Client: How does my starting nanobody sit on its target, a ribosomal protein eL8/eL30/eS12/Gadd45 domain-containing protein from seed plants?

The target is: MAEAVNPKAYPLADSQLSITIMDLVQQAANYKQLKKGANEATKTLNRGIAEFVVMAADTEPLEILLHLPLLAEDKNVPYVFVPSKQALGRACGVTRPVIACSVTTNEGSQLKSQIQQLKDAIEKLLI

The starting design is: EVQLVESGGGLVQPGRSLTLSCAASGFTLSDKIMGWYRQAPGKQRELVAAILKRHIKYADSVKGRFTISRDNAKNSIYLQMNSLRPEDTALYYCAKVSRRGYPVTDLLGVDYWGQGTQVTVSS

The predicted pose of the binder on its target:
């Protein structure tokens, strides 16, 4: 029996957007613009260096992540859930699940345009 | 203190137009999700339109007739209602919507409601 996605994991990326998100996360890791983990994501938000935050909707319990949407909203940083912590871990370049990560600001980054396009797509989901 | 003050409601004949305004105070609305909701007598409150930056969503029942807009300098949102029908009769509410855990169609996601402005469409 398929498990239902927790409704508090909002917004949830569809399969096509999830692929785009994970590709950009992988590229961000390659450019050293990625912090992995819920605590590291929290630090990037507090320091004002987060561009967007990605969380895994299958995190158990989900409540360990729910401060991140609140903090991201306070800092006007987009956030999004993807379905699988296993897939997010692979995108982050590790062999373990990753429940949260943060793509960070780099003014000289070759990823700037892609990051902005993804931020816009994430914001569209919030509506 | 957050306040949302709606205005512009009234009694109008079917087919006519009306513009609703909502002035926000206590926060800057330019990067927030803002919405218009309505509640007809005996019905549950429902989304009419929502706006976040350049992204806009309308209820199917009002698409093509209603237009939401935002004026950041006046810290206000508007609802232009054209081709009004009797079924548009309702109390219209301005709302600030949370970006946490709920789509805009779910009333649990609303952080703040205005007091509402009545729109009555009848002969």
């Amino acid at each position: 029996m398929a498990e239902a996605v927790n409704p508090k994991a909002y917004p949830l990326a569809d399969s096509q957007l999830s692929i785009t998100i994970m590709d950009l996360v992988q590229q961000a890791a390659n450019y050293k613009q990625l912090k992995k983990g819920a605590n590291e994501a929290t630090k990037t938000l507090n320091r004002g260096i987060a561009e967007f935050v990605v969380m895994a909707a299958d995190t158990e319990p989900l409540e360990i992540l729910l401060h991140l949407p609140l903090l991201a909203e306070d800092k006007n940083v987009p956030y999004v859930f993807v379905p699988s912590k296993q897939a997010l871990g692979r995108a982050c370049g590790v062999t373990r699940p990753v429940i949260a990560c943060s793509v960070t600001t780099n003014e000289g980054s070759q990823l700037k345009s892609q990051i902005q396009q993804l931020k816009d797509a994430i914001e569209k989901l919030l509506i | 203190e957050v306040q949302l003050v709606e205005s512009g409601g009234g009694l109008v004949q079917p087919g006519r137009s009306l513009t609703l305004s909502c002035a926000a105070s206590g926060f800057t609305l330019s990067d927030k999700i803002m919405g218009w909701y309505r509640q007809a007598p005996g019905k549950q409150r429902e989304l009419v339109a929502a706006i976040l930056k350049r992204h806009i969503k309308y209820a199917d029942s009002v698409k093509g007739r209603f237009t939401i807009s935002r004026d950041n300098a006046k810290n206000s949102i508007y609802l232009q209602m054209n081709s009004l029908r009797p079924e548009d009769t309702a109390l219209y509410y301005c709302a600030k919507v949370s970006r946490r855990g709920y789509p805009v169609t779910d009333l649990l996601g609303v952080d703040y409601w205005g007091q509402g402005t009545q729109v009555t469409v009848s002969s």

Consultant: All structures and binding effects here are computed, not measured. Numbering runs sequentially along each chain, without an antibody scheme.

The binder uses all three of its CDR loops. In CDR1, Asp31 hydrogen-bonds to target Asn76 and Ile33 touches target Leu126. CDR2 lies along the target's last helix and tail, from Asp120 to Ile127. CDR3 meets the target helix carrying Pro69, Leu70 and Glu73, and reaches target Tyr10 and Tyr79. This design is our initial parent sequence.

Client: What comes of changing the binder's serine 98 to asparagine and arginine 100 to leucine?

Consultant: The trial ranks about level with the parent sequence. Leu100 still lies against target Pro69 and Leu70, but loses the salt bridge to Glu73 and the backbone hydrogen bond to Tyr79. Position 98 only grazes Glu73 either way. A new hydrogen bond from binder Lys32 to target Asn76 may compensate. Neither substitution is kept.

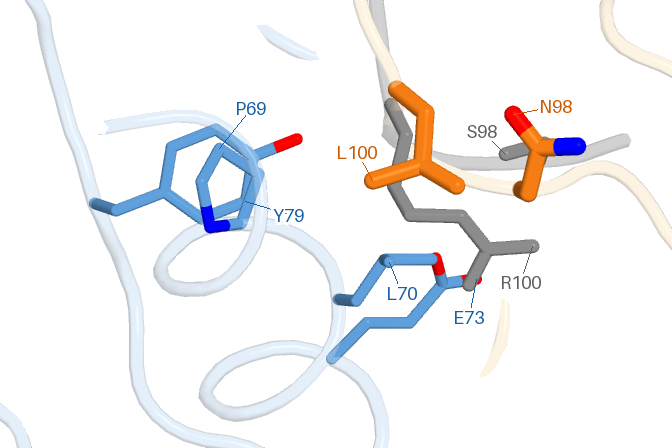
Arginine 100 to leucine and serine 98 to asparagine, with old side chains gray, new ones orange, and target Pro69, Leu70, Glu73 and Tyr79 blue. The close-ups each come from a single predicted structure, whose polar contacts are dashed; the text goes by what most predictions agree on, which may be fewer bonds.

Client: And serine 98 to asparagine with glycine 101 to leucine?

Consultant: Predicted binding hardly moves, so the parent sequence stays. Leu101 rests on target Lys8, which glycine only brushes, and Asn98 remains peripheral. Meanwhile binder Arg99 loses its packing on target Glu73 and its backbone bond to Tyr79, perhaps cancelling any gain.

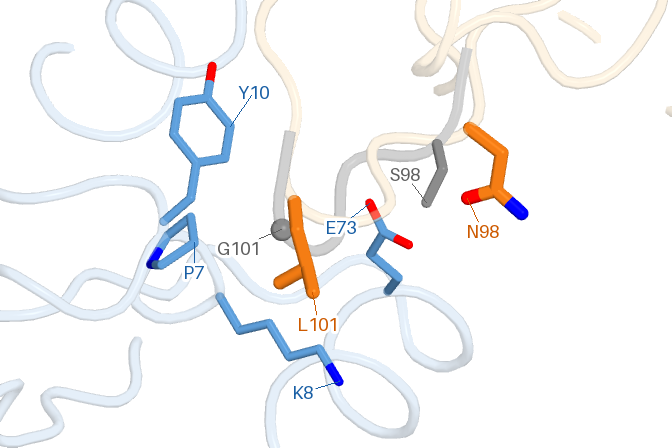
Glycine 101 to leucine and serine 98 to asparagine, near target Pro7, Lys8, Tyr10 and Glu73.

Client: What about lysine 57 to asparagine plus arginine 100 to asparagine?

Consultant: This ranks much the same and is set aside. Asn57 trades packing on target Ile127 for a hydrogen bond to its backbone. Of arginine's partners, Asn100 retains only target Leu70, suggesting that this position's salt bridge is dispensable here.

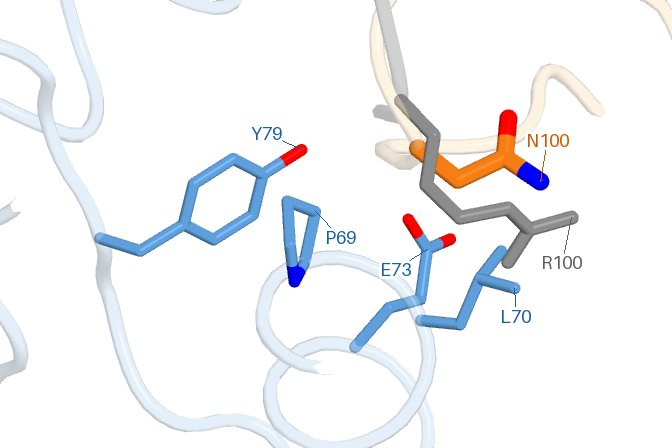
Arginine 100 to asparagine, with target Pro69, Leu70, Glu73 and Tyr79.

Client: How does histidine 55 to tyrosine fare?

Consultant: It is predicted to diminish binding and is dropped. Both rings lie against target Glu123, Lys124 and Ile127, but tyrosine lacks histidine's hydrogen bonds to Asp120, a plausible cost. Binder Val104 also loses touch with target Ile127.

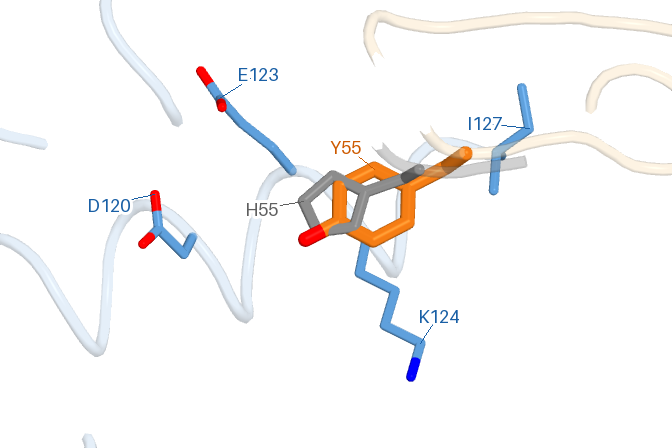
Histidine 55 to tyrosine, beside target Asp120, Glu123, Lys124 and Ile127.

Client: Suppose we change isoleucine 33 to proline and tyrosine 102 to tryptophan?

Consultant: That ranks worse. In the parent sequence, Ile33 contacts target Leu126, while Tyr102 skims target Tyr10. The variant cannot be placed reliably, so its contacts are unknown. Proline might distort the backbone, but either substitution could be responsible.

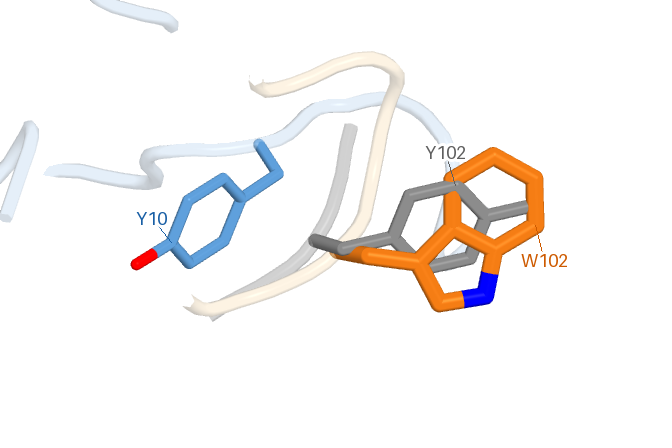
Tyrosine 102 to tryptophan, near target Tyr10.

Client: What happens with leucine 52 to phenylalanine and lysine 53 to glutamine?

Consultant: The ranking is essentially unchanged, and neither is adopted. Phe52 covers target Glu123 and Leu126 as leucine does, so a larger hydrophobic group seems tolerated. Gln53 gives up the salt bridge to Glu123 but hydrogen-bonds to target Asn76.

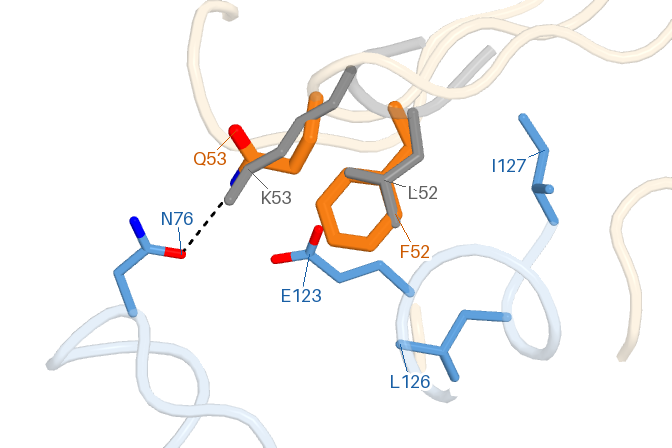
Leucine 52 to phenylalanine and lysine 53 to glutamine, with target Asn76, Glu123, Leu126 and Ile127.

Client: And leucine 52 to lysine?

Consultant: Binding is predicted to diminish. Leucine sits against target Glu123 and Leu126, whereas the lysine variant has no dependable pose. Despite the nearby glutamate, this spot may prefer a nonpolar side chain, since burying a charge is costly.

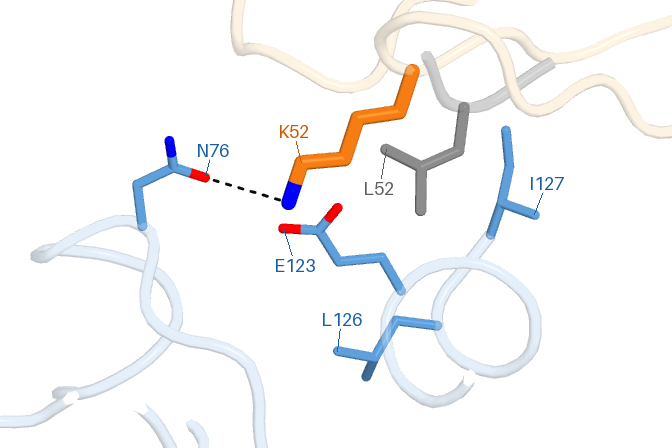
Leucine 52 to lysine, among target Asn76, Glu123, Leu126 and Ile127.

Client: How about lysine 57 to asparagine with proline 103 to methionine?

Consultant: It ranks alongside the parent sequence, which stays. Asn57 keeps contact with target Ile127 and adds a hydrogen bond to its backbone, while Met103 takes over proline's place against target Tyr10. Both target partners remain covered, which may explain the tie.

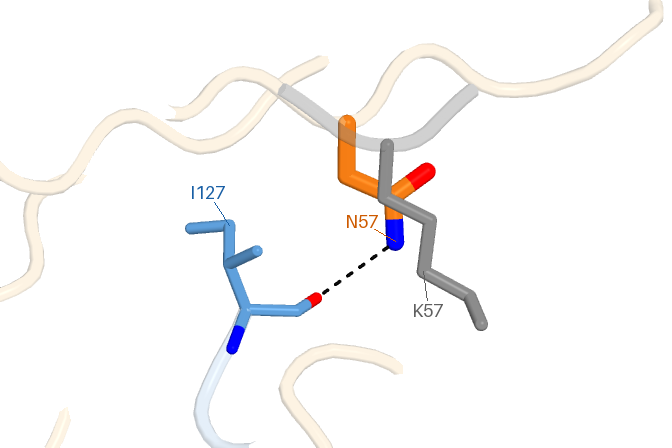
Lysine 57 to asparagine, beside target Ile127.

Client: What do lysine 57 to valine and tyrosine 102 to arginine do?

Consultant: They leave predicted binding about where it is and are not kept. Val57 still touches target Ile127, so lysine's charge appears unnecessary, and Arg102 is as marginal to target Tyr10 as tyrosine. Elsewhere, gains by binder Lys32 and Leu52 may offset Arg99's lost contacts with target Glu73 and Tyr79.

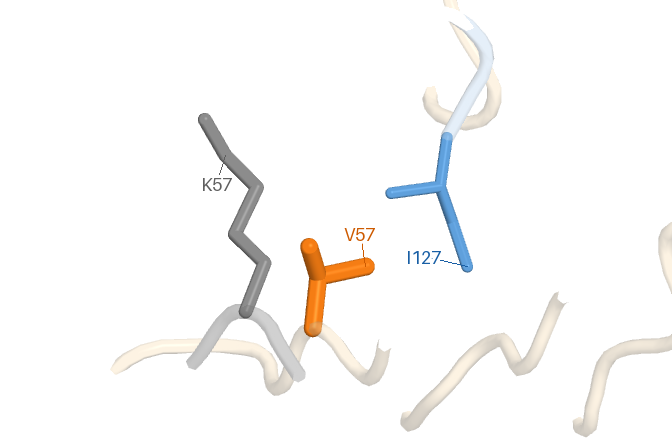
Lysine 57 to valine, beside target Ile127.

Client: And arginine 54 to histidine together with histidine 55 to tyrosine?

Consultant: The pair ranks worse. In the parent sequence both positions hold target Asp120, Arg54 by a salt bridge and His55 by hydrogen bonds. Losing that hold could matter, though the variant's placement is too uncertain to tell.

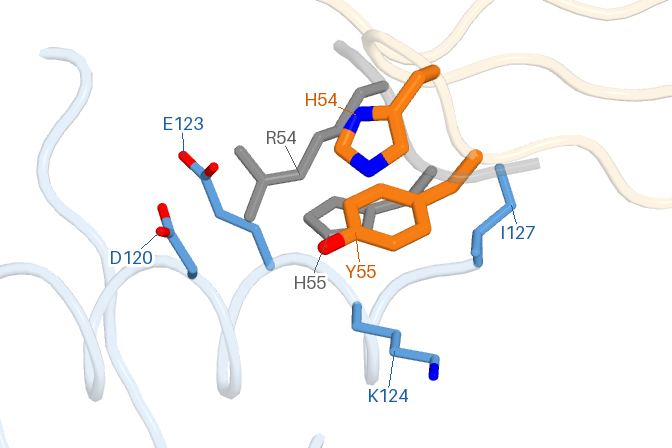
Histidine 55 to tyrosine and arginine 54 to histidine, with target Asp120, Glu123, Lys124 and Ile127.

Client: What is the effect of isoleucine 33 to tyrosine?

Consultant: This substitution is predicted to diminish binding. No trustworthy pose emerges, so it is only an inference that the bulky ring fits poorly where isoleucine meets target Leu126.

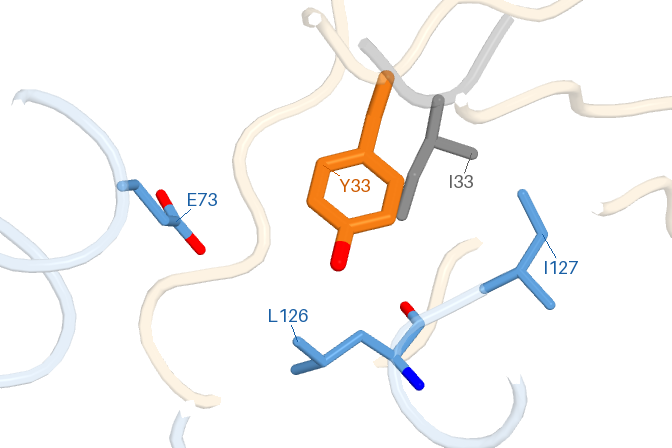
Isoleucine 33 to tyrosine, near target Glu73, Leu126 and Ile127.

Client: What about histidine 55 to tyrosine with valine 97 to arginine?

Consultant: This trial ranks better, and both substitutions enter the parent sequence. Tyr55 keeps the packing on target Glu123, Lys124 and Ile127, though positions 54 and 55 both release Asp120. Neither valine nor arginine at 97 has a steady target contact, yet binder Arg99 gains salt bridges to target Glu73 and Asp74. Since Tyr55 alone ranks worse, Arg97 makes the difference in this pairing, perhaps by repositioning CDR3 toward those acids.

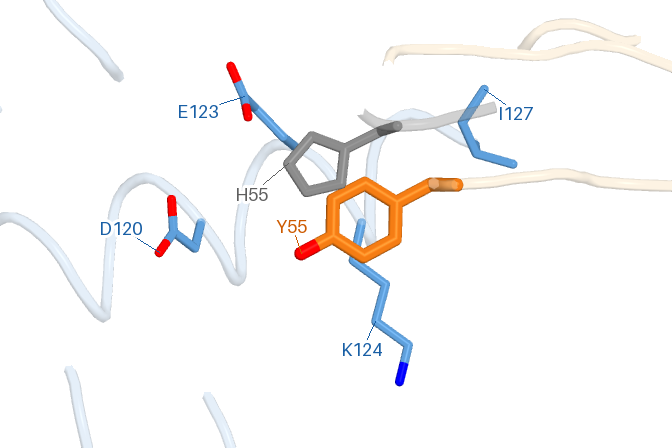
Histidine 55 to tyrosine, against target Asp120, Glu123, Lys124 and Ile127.

Client: From there, how does aspartate 31 to serine do?

Consultant: It ranks far worse and is discarded. Neither residue holds the target steadily in this background, so direct contacts do not explain it. The effect may be indirect: binder Arg99 swaps its salt bridges with target Glu73 and Asp74 for one with Glu123, and binder Tyr55 leaves Glu123.

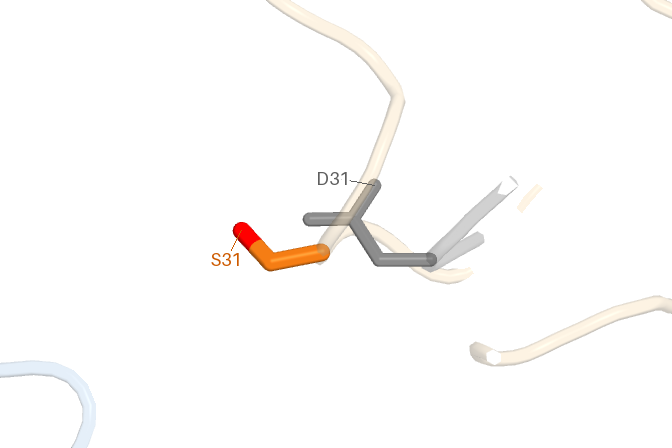
Aspartate 31 to serine, with no target residue close enough to draw.

Client: And glycine 101 to isoleucine?

Consultant: That is predicted to boost binding greatly, and it is carried forward. Glycine only brushes target Tyr10, Glu73 and Tyr79. Ile101 packs against target Leu70, and its backbone hydrogen-bonds to Glu73. Binder Arg99 also gains packing on Glu73, although Leu52 leaves target Leu126. The branched side chain probably covers a hydrophobic patch while steadying a flexible loop.

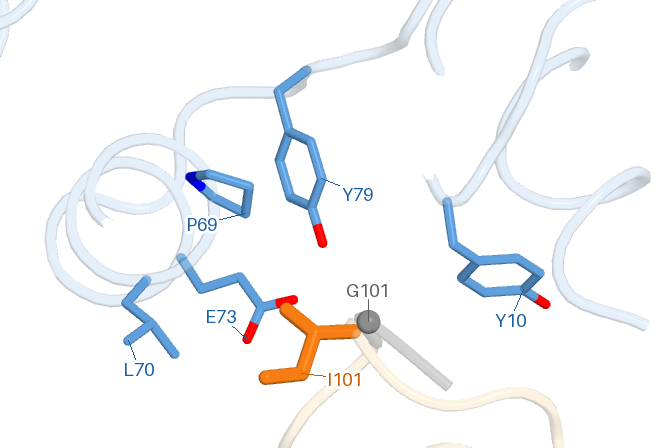
Glycine 101 to isoleucine, with target Tyr10, Pro69, Leu70, Glu73 and Tyr79.

Client: What follows from isoleucine 101 to valine?

Consultant: Valine ranks worse, so isoleucine stays. One carbon smaller, it touches target Pro69 and Leu70 but lacks the backbone bond to Glu73. Isoleucine's extra reach may set the backbone where that bond can form.

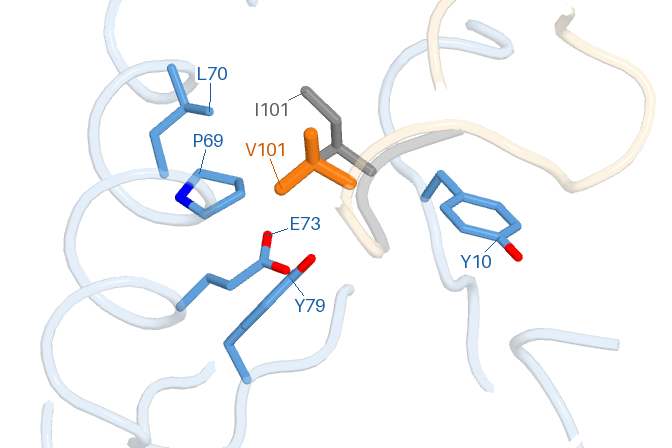
Isoleucine 101 to valine, near target Pro69, Leu70 and Glu73.

Client: How about leucine 52 to alanine with tyrosine 102 to histidine?

Consultant: Together they are predicted to diminish binding sharply. In the parent sequence Leu52 contacts target Glu123 and Ile127, while Tyr102 scarcely reaches target Tyr10. Lost leucine packing is a reasonable suspect, but with paired substitutions and no reliable pose, the cause stays open.

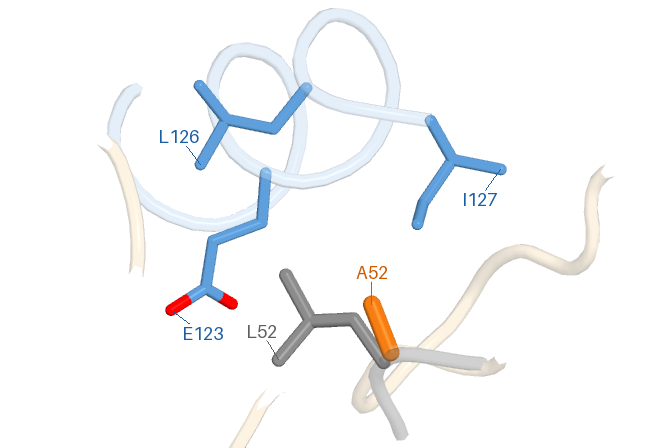
Leucine 52 to alanine, with the variant laid onto the parent sequence's pose beside target Glu123, Leu126 and Ile127.

Client: What does arginine 99 to lysine do?

Consultant: It ranks worse. Arg99 forms salt bridges with target Glu73 and Asp74, hydrogen-bonds to the backbone of Leu70, and packs along that helix. Lysine makes only glancing contact with Leu70 and Glu73. Charge alone seems insufficient, probably because arginine's broad guanidinium group can engage several partners at once.

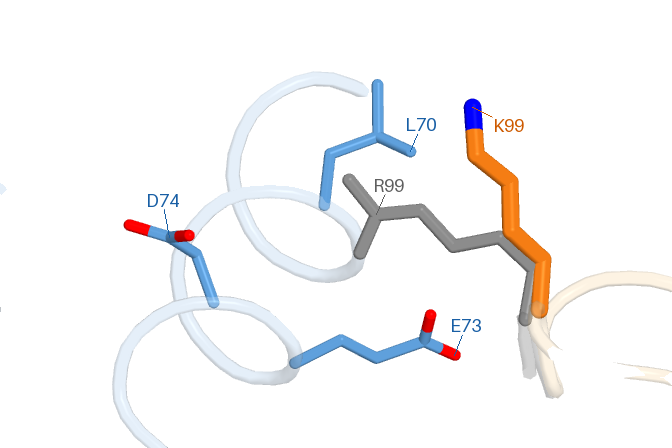
Arginine 99 to lysine, facing target Leu70, Glu73 and Asp74.

Client: And isoleucine 101 to threonine?

Consultant: Binding is predicted to diminish greatly. Like valine, Thr101 touches target Pro69 and Leu70 without the backbone bond to Glu73, although binder Arg100 gains packing on that glutamate. Threonine resembles valine in shape, so the larger penalty may come from placing a hydroxyl against a nonpolar patch.

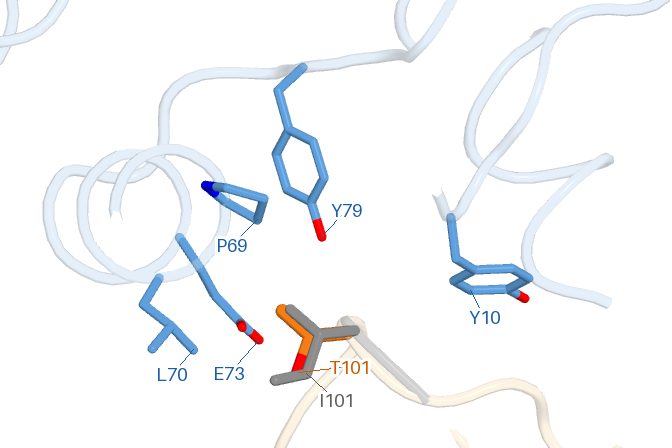
Isoleucine 101 to threonine, near target Pro69, Leu70 and Glu73.

Client: Which design comes out best overall?

Consultant: The one combining histidine 55 to tyrosine, valine 97 to arginine and glycine 101 to isoleucine. It ranks far better than the start, with a confidently predicted interface.

Its sequence is: EVQLVESGGGLVQPGRSLTLSCAASGFTLSDKIMGWYRQAPGKQRELVAAILKRYIKYADSVKGRFTISRDNAKNSIYLQMNSLRPEDTALYYCAKRSRRIYPVTDLLGVDYWGQGTQVTVSS

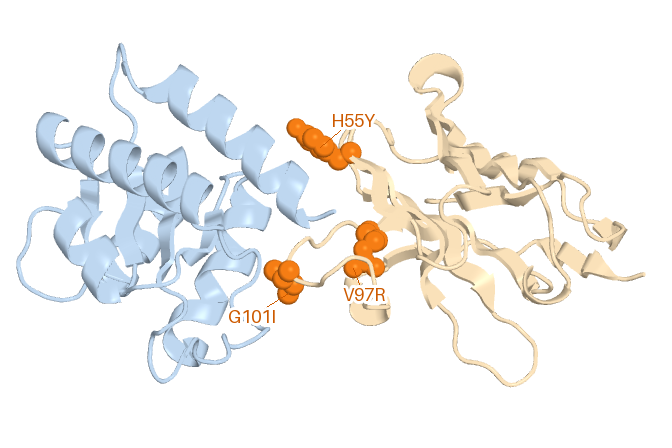
The whole final complex, with the target pale blue, the binder pale orange, and side chains that differ from the start as orange spheres.

Client: So what does this target want from a binder?

Consultant: The predictions favor a grip on two helical patches that mix acidic and hydrophobic residues. At target Leu70, Glu73 and Asp74, they favor arginine at binder position 99 and isoleucine at 101. Nearby, binder Pro103 rests on target Tyr10, and Arg100 spans the patches, its backbone bonded to Glu73 and its side chain reaching target Glu123 and Leu126.

Around target Glu123, Lys124 and Ile127, they favor a sizeable hydrophobic residue at binder position 52, with tyrosine at 55 favored only alongside Arg97. Binder Lys53 and Lys57 add contacts there but appear replaceable in the starting background.

They argue against lysine at 52 or 99, tyrosine at 33, and glycine, valine or threonine at 101. They also favor keeping Asp31 and Arg97, a reminder that residues with no steady target contact can still shape predicted binding.